The starting design was an antibody Fv modelled against a DUF732 domain-containing protein from Mycolicibacterium anyangense, with both chains resting on a largely helical surface.

Target sequence: MAVGLMLGFRAAPAEAVEAWECDIMMPAADRIETALNMVSPNGTPFYVAGQLRNALSPLYGLTAPTSVDLRIRSVLVAADIDNSDPYRPASPEQLATDLATARQDLAAVRADCAP

Starting design: VH: QVQLVQSGAEVKKPGSSVKVSCKASGYTYKYYEIHWVRQAPGQGLEWIGYIVINLGFAEYNQKFKDKATITADESTNTAYMELSSLRSEDTAVYYCARWPGLNDYWGQGTLVTVSS VL: DIQMTQSPSTLSASVGDRVTITCSASSSVGNIHWYQQKPGKAPKLLIYTTSRLQSGVPARFSGSGSGTEFTLTISSLQPDDFATYYCHQFMGPTSTFGQGTKVEVK

Predicted starting complex, target first:
Amino acid sequence: MAVGLMLGFRAAPAEAVEAWECDIMMPAADRIETALNMVSPNGTPFYVAGQLRNALSPLYGLTAPTSVDLRIRSVLVAADIDNSDPYRPASPEQLATDLATARQDLAAVRADCAP
Amino acid sequence: QVQLVQSGAEVKKPGSSVKVSCKASGYTYKYYEIHWVRQAPGQGLEWIGYIVINLGFAEYNQKFKDKATITADESTNTAYMELSSLRSEDTAVYYCARWPGLNDYWGQGTLVTVSS
Amino acid sequence: DIQMTQSPSTLSASVGDRVTITCSASSSVGNIHWYQQKPGKAPKLLIYTTSRLQSGVPARFSGSGSGTEFTLTISSLQPDDFATYYCHQFMGPTSTFGQGTKVEVK
Repeated sequence: MAVGLMLGFRAAPAEAVEAWECDIMMPAADRIETALNMVSPNGTPFYVAGQLRNALSPLYGLTAPTSVDLRIRSVLVAADIDNSDPYRPASPEQLATDLATARQDLAAVRADCAP
Repeated sequence: QVQLVQSGAEVKKPGSSVKVSCKASGYTYKYYEIHWVRQAPGQGLEWIGYIVINLGFAEYNQKFKDKATITADESTNTAYMELSSLRSEDTAVYYCARWPGLNDYWGQGTLVTVSS
Repeated sequence: DIQMTQSPSTLSASVGDRVTITCSASSSVGNIHWYQQKPGKAPKLLIYTTSRLQSGVPARFSGSGSGTEFTLTISSLQPDDFATYYCHQFMGPTSTFGQGTKVEVK
């Protein structure tokens, strides 16, 4: 009873990420993290946005909630870097928020796909 | 269950604009990602772009960047697509859709006819 | 943009036939999706992520492929299967559909 209640908090066990999704998610997460680590307080080169978009591209076909979370935040970070969203102008505060959320989403993907 | 209900058919003159709506309901995931696809009479499917309703974030097919503007109203869970500078070639059925993945849902389509 | 080319564009077949539709991408894609469309109706997802059957789709439909070459197979065509079929890629942000394959009665 107590163990079942503790597992019930996770909200995810009935929809566990399948191995084939993790085979796509984990390499993408690694490449996304590499790109996010290139974000700099002294200015982020615009090519980082392109690298980030290339890294997240394999996630578009996936439906696992953590994969969707990571994809959406990663594309928002890319748009913050190159100021490409006319309806959501970039700012240093927006970039910092999106970057922090993207790192949380990376951790969630890694947790869902951990052995 | 997810439902996507679109606004009714429109008849427009060349050079004018049109705004099509797509109201989403029945979906509980925190991101409502709505795609727009068009189909000219007798032709195939052509992707226009998408929006995440609750973020107002949109991305476009490069072909449609200067033709379409996709927006959202989170309070009504509705996506909008405005088409500008209409030409006869823009005559098509315009669909909104929620995909990809296990739960593929399409609106009923909105016929936009552009004629003099 | 990644172009998706379907073959054939039109296919005449009889009930009971094995039908194969191919889709070629101009560059490597991860996964594709297959849609069925009947006149006057919105497209319906059949196969997602190359080979996975959407809920409610009959087992006679199957998908396979990787890289640039993908196939949709109907093992024994039924009267309900006369329709137009589209392949679809979404290796974002740009998504593209094949031009369609119309399966019609012979």

Residues were numbered sequentially along each chain, not by an antibody scheme. All structures were computed, and every verdict on binding was a prediction drawn from the modelled interface, not a measurement.

Heavy Tyr29 and Tyr31 lay along the target's Pro65 to Arg73 stretch, while heavy Lys30 and Glu33 formed salt bridges with target Asp69 and Arg71, respectively. Heavy Phe57 covered target Val75, Leu76 and Asp85. Light Thr49 and Arg52 met target Trp20, and light Phe90 and Met91 met target Tyr60 and Ser57. Each round was compared with the parent, the best design up to that point.

Round 1 combined heavy Tyr29→Trp and heavy Tyr50→Gln. Tyr29 had packed against target Pro65 and Val68 and hydrogen-bonded to Asp69 and the Pro65 backbone, whereas Tyr50 only grazed target Val75. The variant was expected to be a weaker binder and was set aside. In its altered pose, Trp29 had no stable contact and Gln50 brushed target Gly61 and Thr63. Losing the tyrosine hydrogen bonds may have mattered, but the two mutations could not be separated.

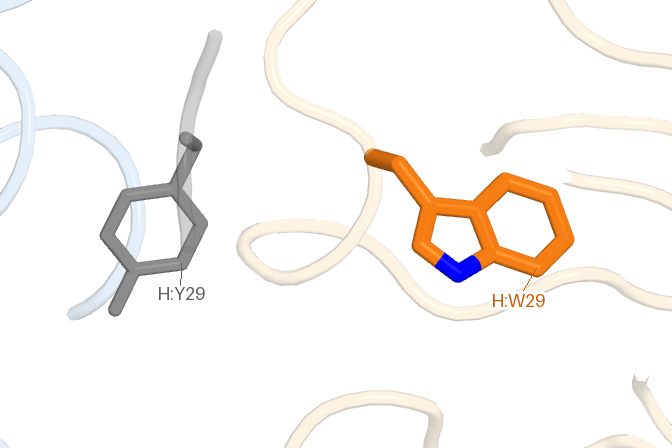
Heavy Tyr29→Trp, with the old binder overlaid on the new pose, the old side chain gray and the new orange; target residues, blue in these close-ups, are too distant to appear. Here and below, any dashes link polar atoms that lie close in one sampled model; the discussion ignores those that don't recur across predictions.

Round 2 introduced light Pro93→Ser in CDR-L3, where the proline lay at the edge of target Tyr60. Predicted affinity rose, and the variant became the parent. Ser93 only skimmed target Arg53, but heavy Leu102 now packed against target Thr63. Releasing proline's backbone constraint may have let the loops settle differently.

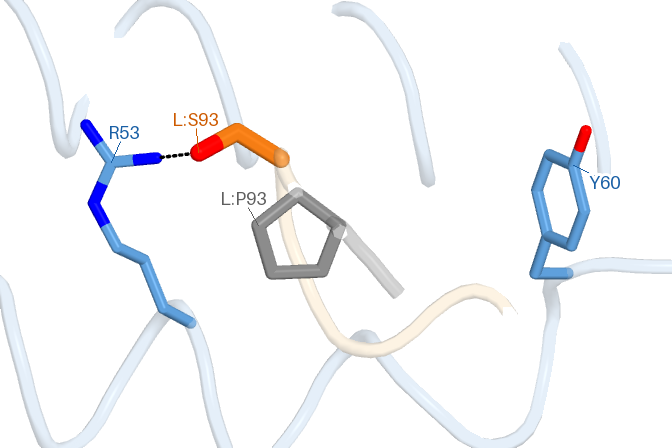
Light Pro93→Ser beside target Arg53 and Tyr60.

In round 3, heavy Tyr31→Ala removed a ring that packed on target Asp69 and Ile72 and a hydroxyl that bonded to Arg73. The predicted loss was large. Ala31 scarcely reached target Val68 and Ile72, and heavy Leu102 left target Thr63. New contacts from heavy Tyr60 to target Tyr87 and light Met91 to target Asn54 did not compensate, probably because a methyl group left too much of the helix uncovered.

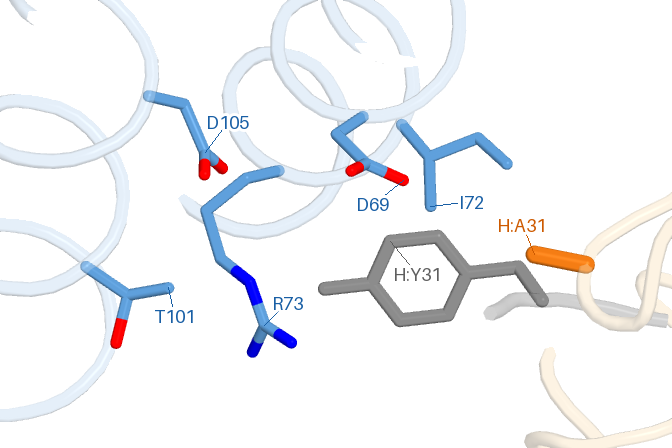
Heavy Tyr31→Ala with target Asp69, Ile72 and Arg73.

Round 4 made heavy Tyr31→Phe, deleting only the hydroxyl that bonded to target Arg73. This was predicted to be harmless, though no improvement, so the parent stayed. Phe31 still packed on target Asp69 and Ile72. Together with the alanine result, this suggested that the ring mattered much more than the hydrogen bond.

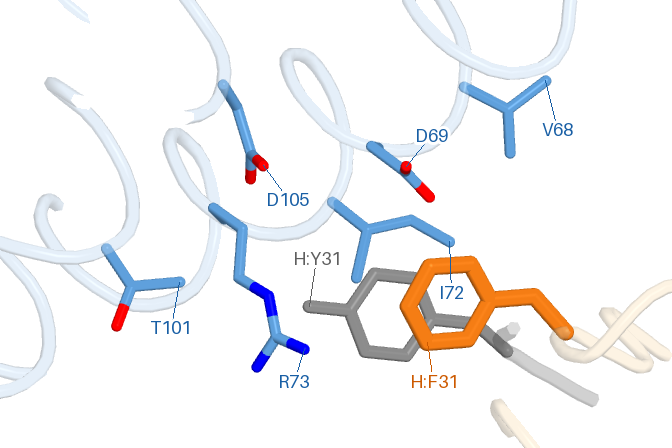
Heavy Tyr31→Phe near target Val68, Asp69, Ile72 and Arg73.

Round 5 paired heavy Phe57→Asp with heavy Leu102→Ile. In the parent, Phe57 covered target Val75, Leu76 and Ala79, and Leu102 sat on target Thr63. The predicted effect was strongly negative. No reliable binding arrangement emerged, so new contacts could not be assigned. Placing a carboxylate against a hydrophobic patch was a plausible cause, although the isoleucine may have contributed.

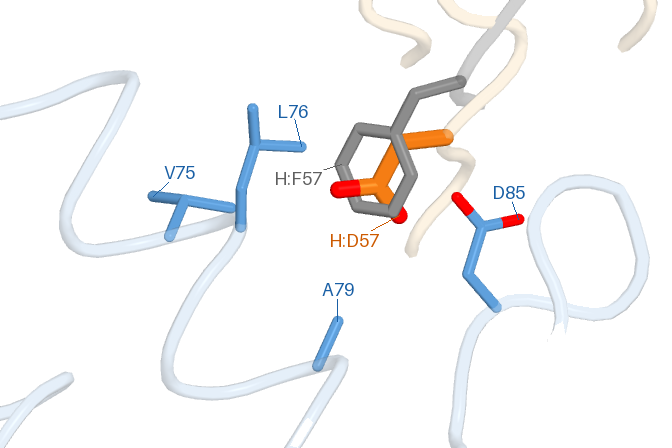
Heavy Phe57→Asp with target Val75, Leu76, Ala79 and Asp85.

Light Ser93→Ala, in round 6, replaced a residue in marginal contact with target Arg53. Predicted affinity held level, and serine was retained. Ala93 was similarly peripheral, while light Met91 picked up target Asn54. The earlier gain therefore seemed not to require the serine hydroxyl.

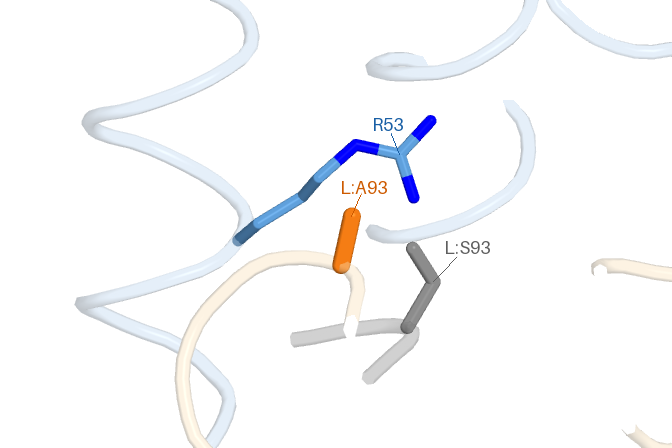
Light Ser93→Ala beside target Arg53, with the old binder overlaid on the new pose.

Round 7 brought together heavy Glu33→Arg and light Thr49→Leu, changing the salt-bridge partner of target Arg71 and a residue packed on target Trp20. The pair was predicted to be very harmful, and the complex could not be modelled with confidence. Charge reversal would have set one arginine against another, a likely source of repulsion, but the leucine's share remained unknown.

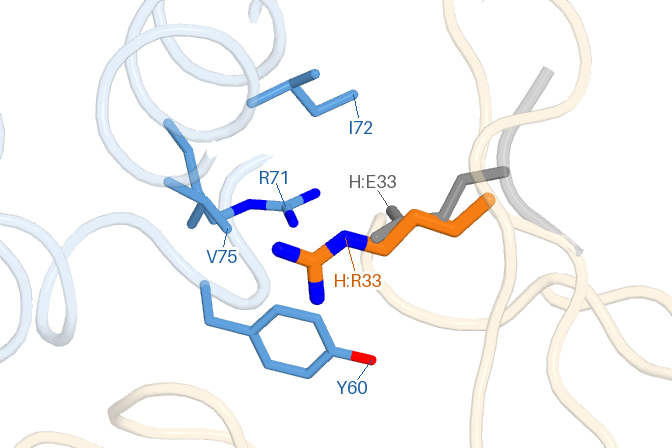
Heavy Glu33→Arg, overlaid on the earlier design's pose, with target Tyr60, Arg71, Ile72 and Val75.

Heavy Tyr31→Trp and heavy Val52→Gln made up round 8. Both original residues faced target Ile72, the valine only loosely, and Tyr31 also engaged Asp69 and Arg73. A far weaker binder was expected, and again the placement was uncertain. A bulkier ring and a longer polar side chain may have crowded Ile72, though neither was tested alone.

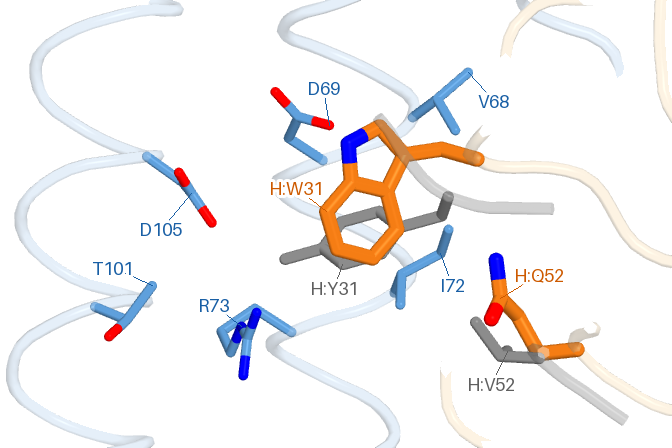
Heavy Tyr31→Trp and heavy Val52→Gln around target Val68, Asp69, Ile72 and Arg73.

Round 9 tested heavy Tyr29→Val, where the parent's ring rested on target Pro65. Predicted affinity fell. Val29 made no lasting contact, although light Met91 gained target Asn54 and the light Gly92 backbone bonded to target Ser57. With tryptophan also failing to engage here, tyrosine's particular shape and reach seemed to suit the site.

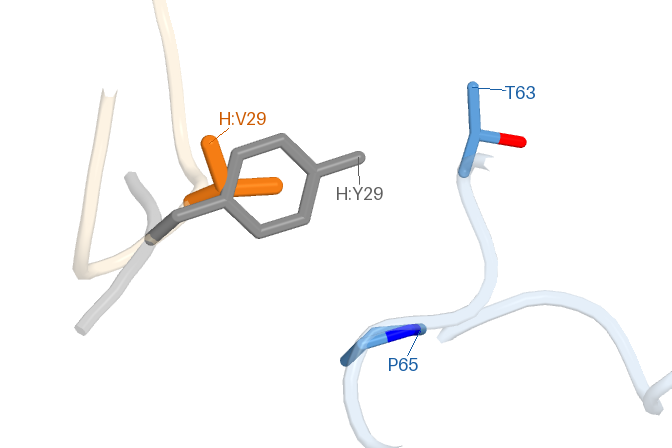
Heavy Tyr29→Val near target Thr63 and Pro65.

In round 10, light Arg52→Thr shortened a CDR-L2 side chain that lay against target Trp20. The result was a large predicted loss. Thr52 held no consistent contact, and new packing between heavy Thr69 and target Tyr87 did not offset this. Arginine can lay its long chain and flat, charged tip over an indole ring, which threonine was presumably too short to imitate.

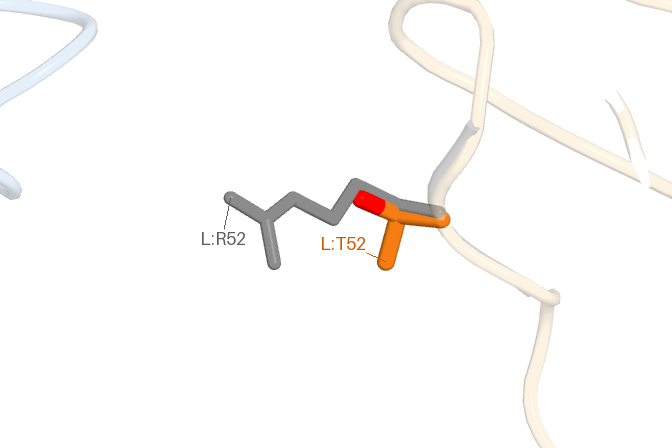
Light Arg52→Thr, with the old binder overlaid on the new pose and no target residue near enough to draw.

Round 11 made light Met91→Asn at a position that packed on target Ser57. The mutation was predicted to be helpful and was carried forward alongside light Ser93. Asn91 itself only brushed target Arg53, Asn54 and Ser57. Around it, however, light Asn31 bonded to the target Pro58 backbone, the light Gly92 backbone bonded to target Arg53, and light Thr49 packed on target Gly61. A smaller, polar residue may have let the light chain sit closer to this polar surface.

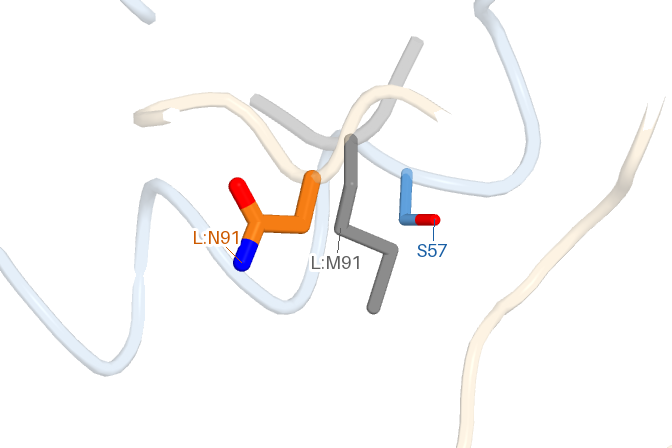
Light Met91→Asn beside target Ser57.

Heavy Leu102→Trp, in round 12, enlarged the CDR-H3 residue resting on target Thr63. The predicted effect was neutral, leaving the parent in place. Trp102 kept that contact, and heavy Ile70 and Thr71 reached target Tyr87, but heavy Tyr29 lost its hydrogen bond to the target Pro65 backbone. These changes may have cancelled out.

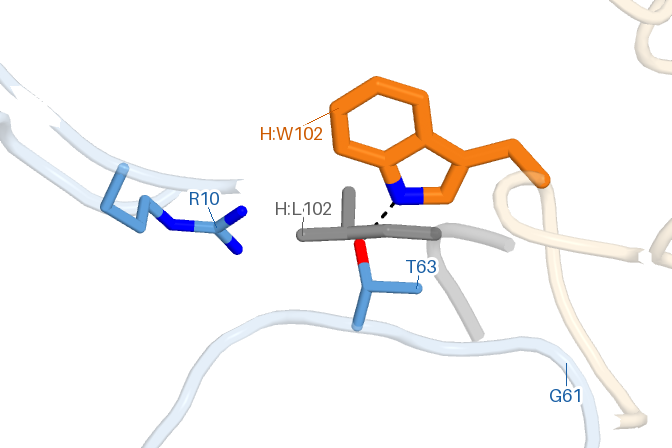
Heavy Leu102→Trp with target Arg10, Gly61 and Thr63, the old binder overlaid on the new pose.

Round 13 placed heavy Gly56→Asp in CDR-H2, on the fringe of target Asp85. Neither a gain nor a loss was predicted, and glycine stayed. Asp56 only grazed target Asp85 and Tyr87, so the added charge was probably too peripheral to matter.

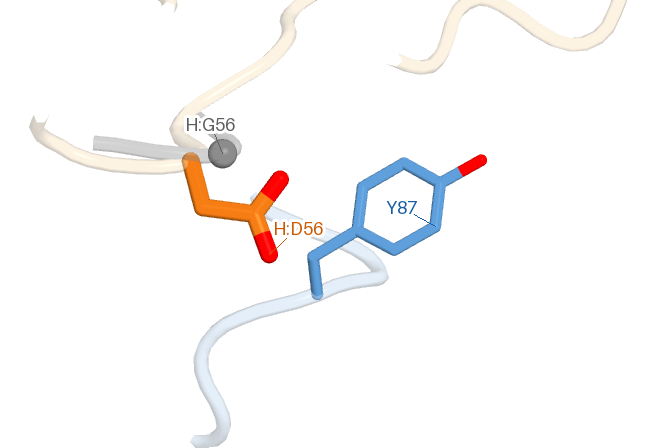
Heavy Gly56→Asp near target Tyr87.

Round 14 tried light Ser93→Ile, again at the position skirting target Arg53. The predicted effect was negative. Ile93 did pack on that arginine, but light Thr49 lost target Gly61. Since serine and alanine were interchangeable, and both proline and isoleucine did worse, the loop appeared to prefer a small, unconstraining residue.

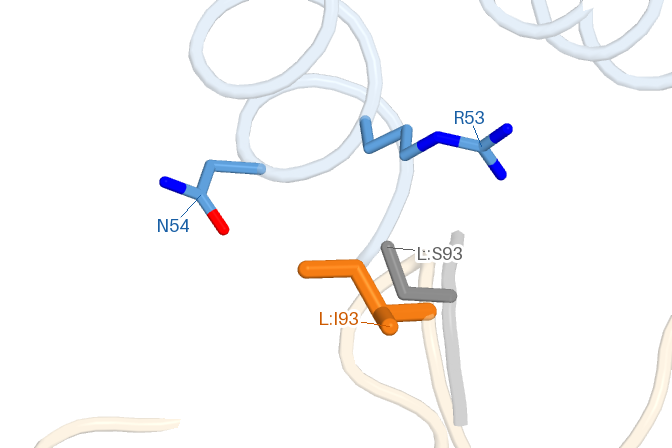
Light Ser93→Ile with target Arg53 and Asn54.

In round 15, heavy Tyr50→Val replaced a ring that made only glancing contact with target Val75. This variant was expected to bind more weakly. Val50 had no regular target contact, and heavy Tyr31 stopped packing on target Asp69, although heavy Tyr29 gained a bond to that residue's backbone. Tyr50 may have supported neighbouring loops, since its own slight contact hardly explained the result.

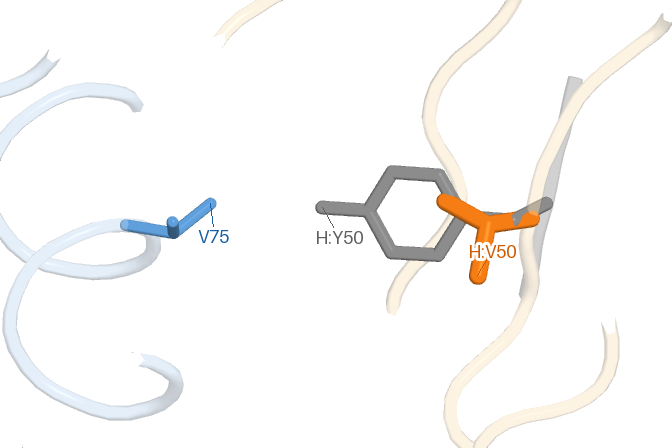
Heavy Tyr50→Val near target Val75.

Round 16 combined light Gly30→Ala and light Phe90→Val. The glycine had hovered near target Ser57 and Pro58, and the phenylalanine had packed on target Tyr60. The pair gave a predicted gain, and both were kept. Ala30 packed on target Pro58, while Val90 retained Tyr60. Light Thr49 moved from target Gly61 to Trp20, the light Gly92 backbone bonded to target Ser57, and light Asn31 lost its bond to the target Pro58 backbone. An added methyl and a trimmed side chain may have improved the fit, but neither could be credited alone.

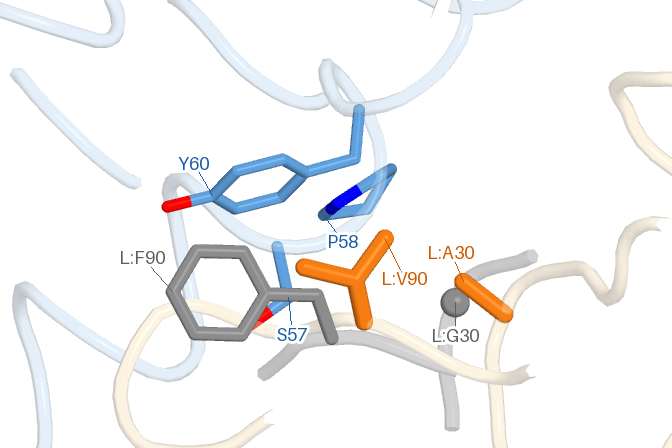
Light Gly30→Ala and light Phe90→Val with target Ser57, Pro58 and Tyr60.

That variant was the best overall, with a confidently modelled interface and far stronger predicted binding than the start. It carried light Gly30→Ala, Phe90→Val, Met91→Asn and Pro93→Ser, with the heavy chain unchanged.

Final design: VH: QVQLVQSGAEVKKPGSSVKVSCKASGYTYKYYEIHWVRQAPGQGLEWIGYIVINLGFAEYNQKFKDKATITADESTNTAYMELSSLRSEDTAVYYCARWPGLNDYWGQGTLVTVSS VL: DIQMTQSPSTLSASVGDRVTITCSASSSVANIHWYQQKPGKAPKLLIYTTSRLQSGVPARFSGSGSGTEFTLTISSLQPDDFATYYCHQVNGSTSTFGQGTKVEVK

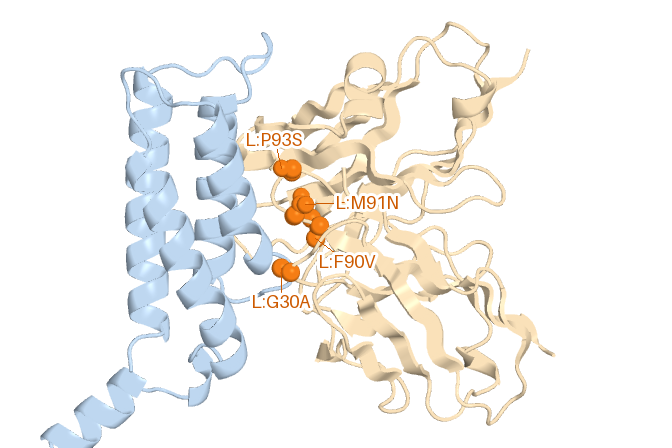
The final complex, target pale blue and binder pale orange, with side chains that differ from the start as orange spheres.

Taken together, the predictions favored tyrosine at heavy 29 over target Pro65, tyrosine or phenylalanine at heavy 31 over target Asp69 and Ile72, a supporting tyrosine at heavy 50, and arginine at light 52 against target Trp20. Shortening any of these was predicted to be harmful. Evidence from paired mutations also argued, less firmly, for keeping heavy Glu33 opposite target Arg71 and heavy Phe57 on target Val75, Leu76 and Ala79, and against a positive charge at the former or an acid at the latter. Salt bridges from heavy Lys30 to target Asp69 and heavy Glu59 to target Arg53 featured in the final model but went untested.

Along target Arg53 to Tyr60, the predictions favored compact light-chain residues: alanine at 30 together with valine at 90, asparagine at 91, and serine or alanine at 93, avoiding proline and isoleucine there. These apparently left room for the light Gly92 backbone to bond to target Arg53 and Ser57, whereas extra bulk at heavy 102 or charge at heavy 56 brought no predicted benefit.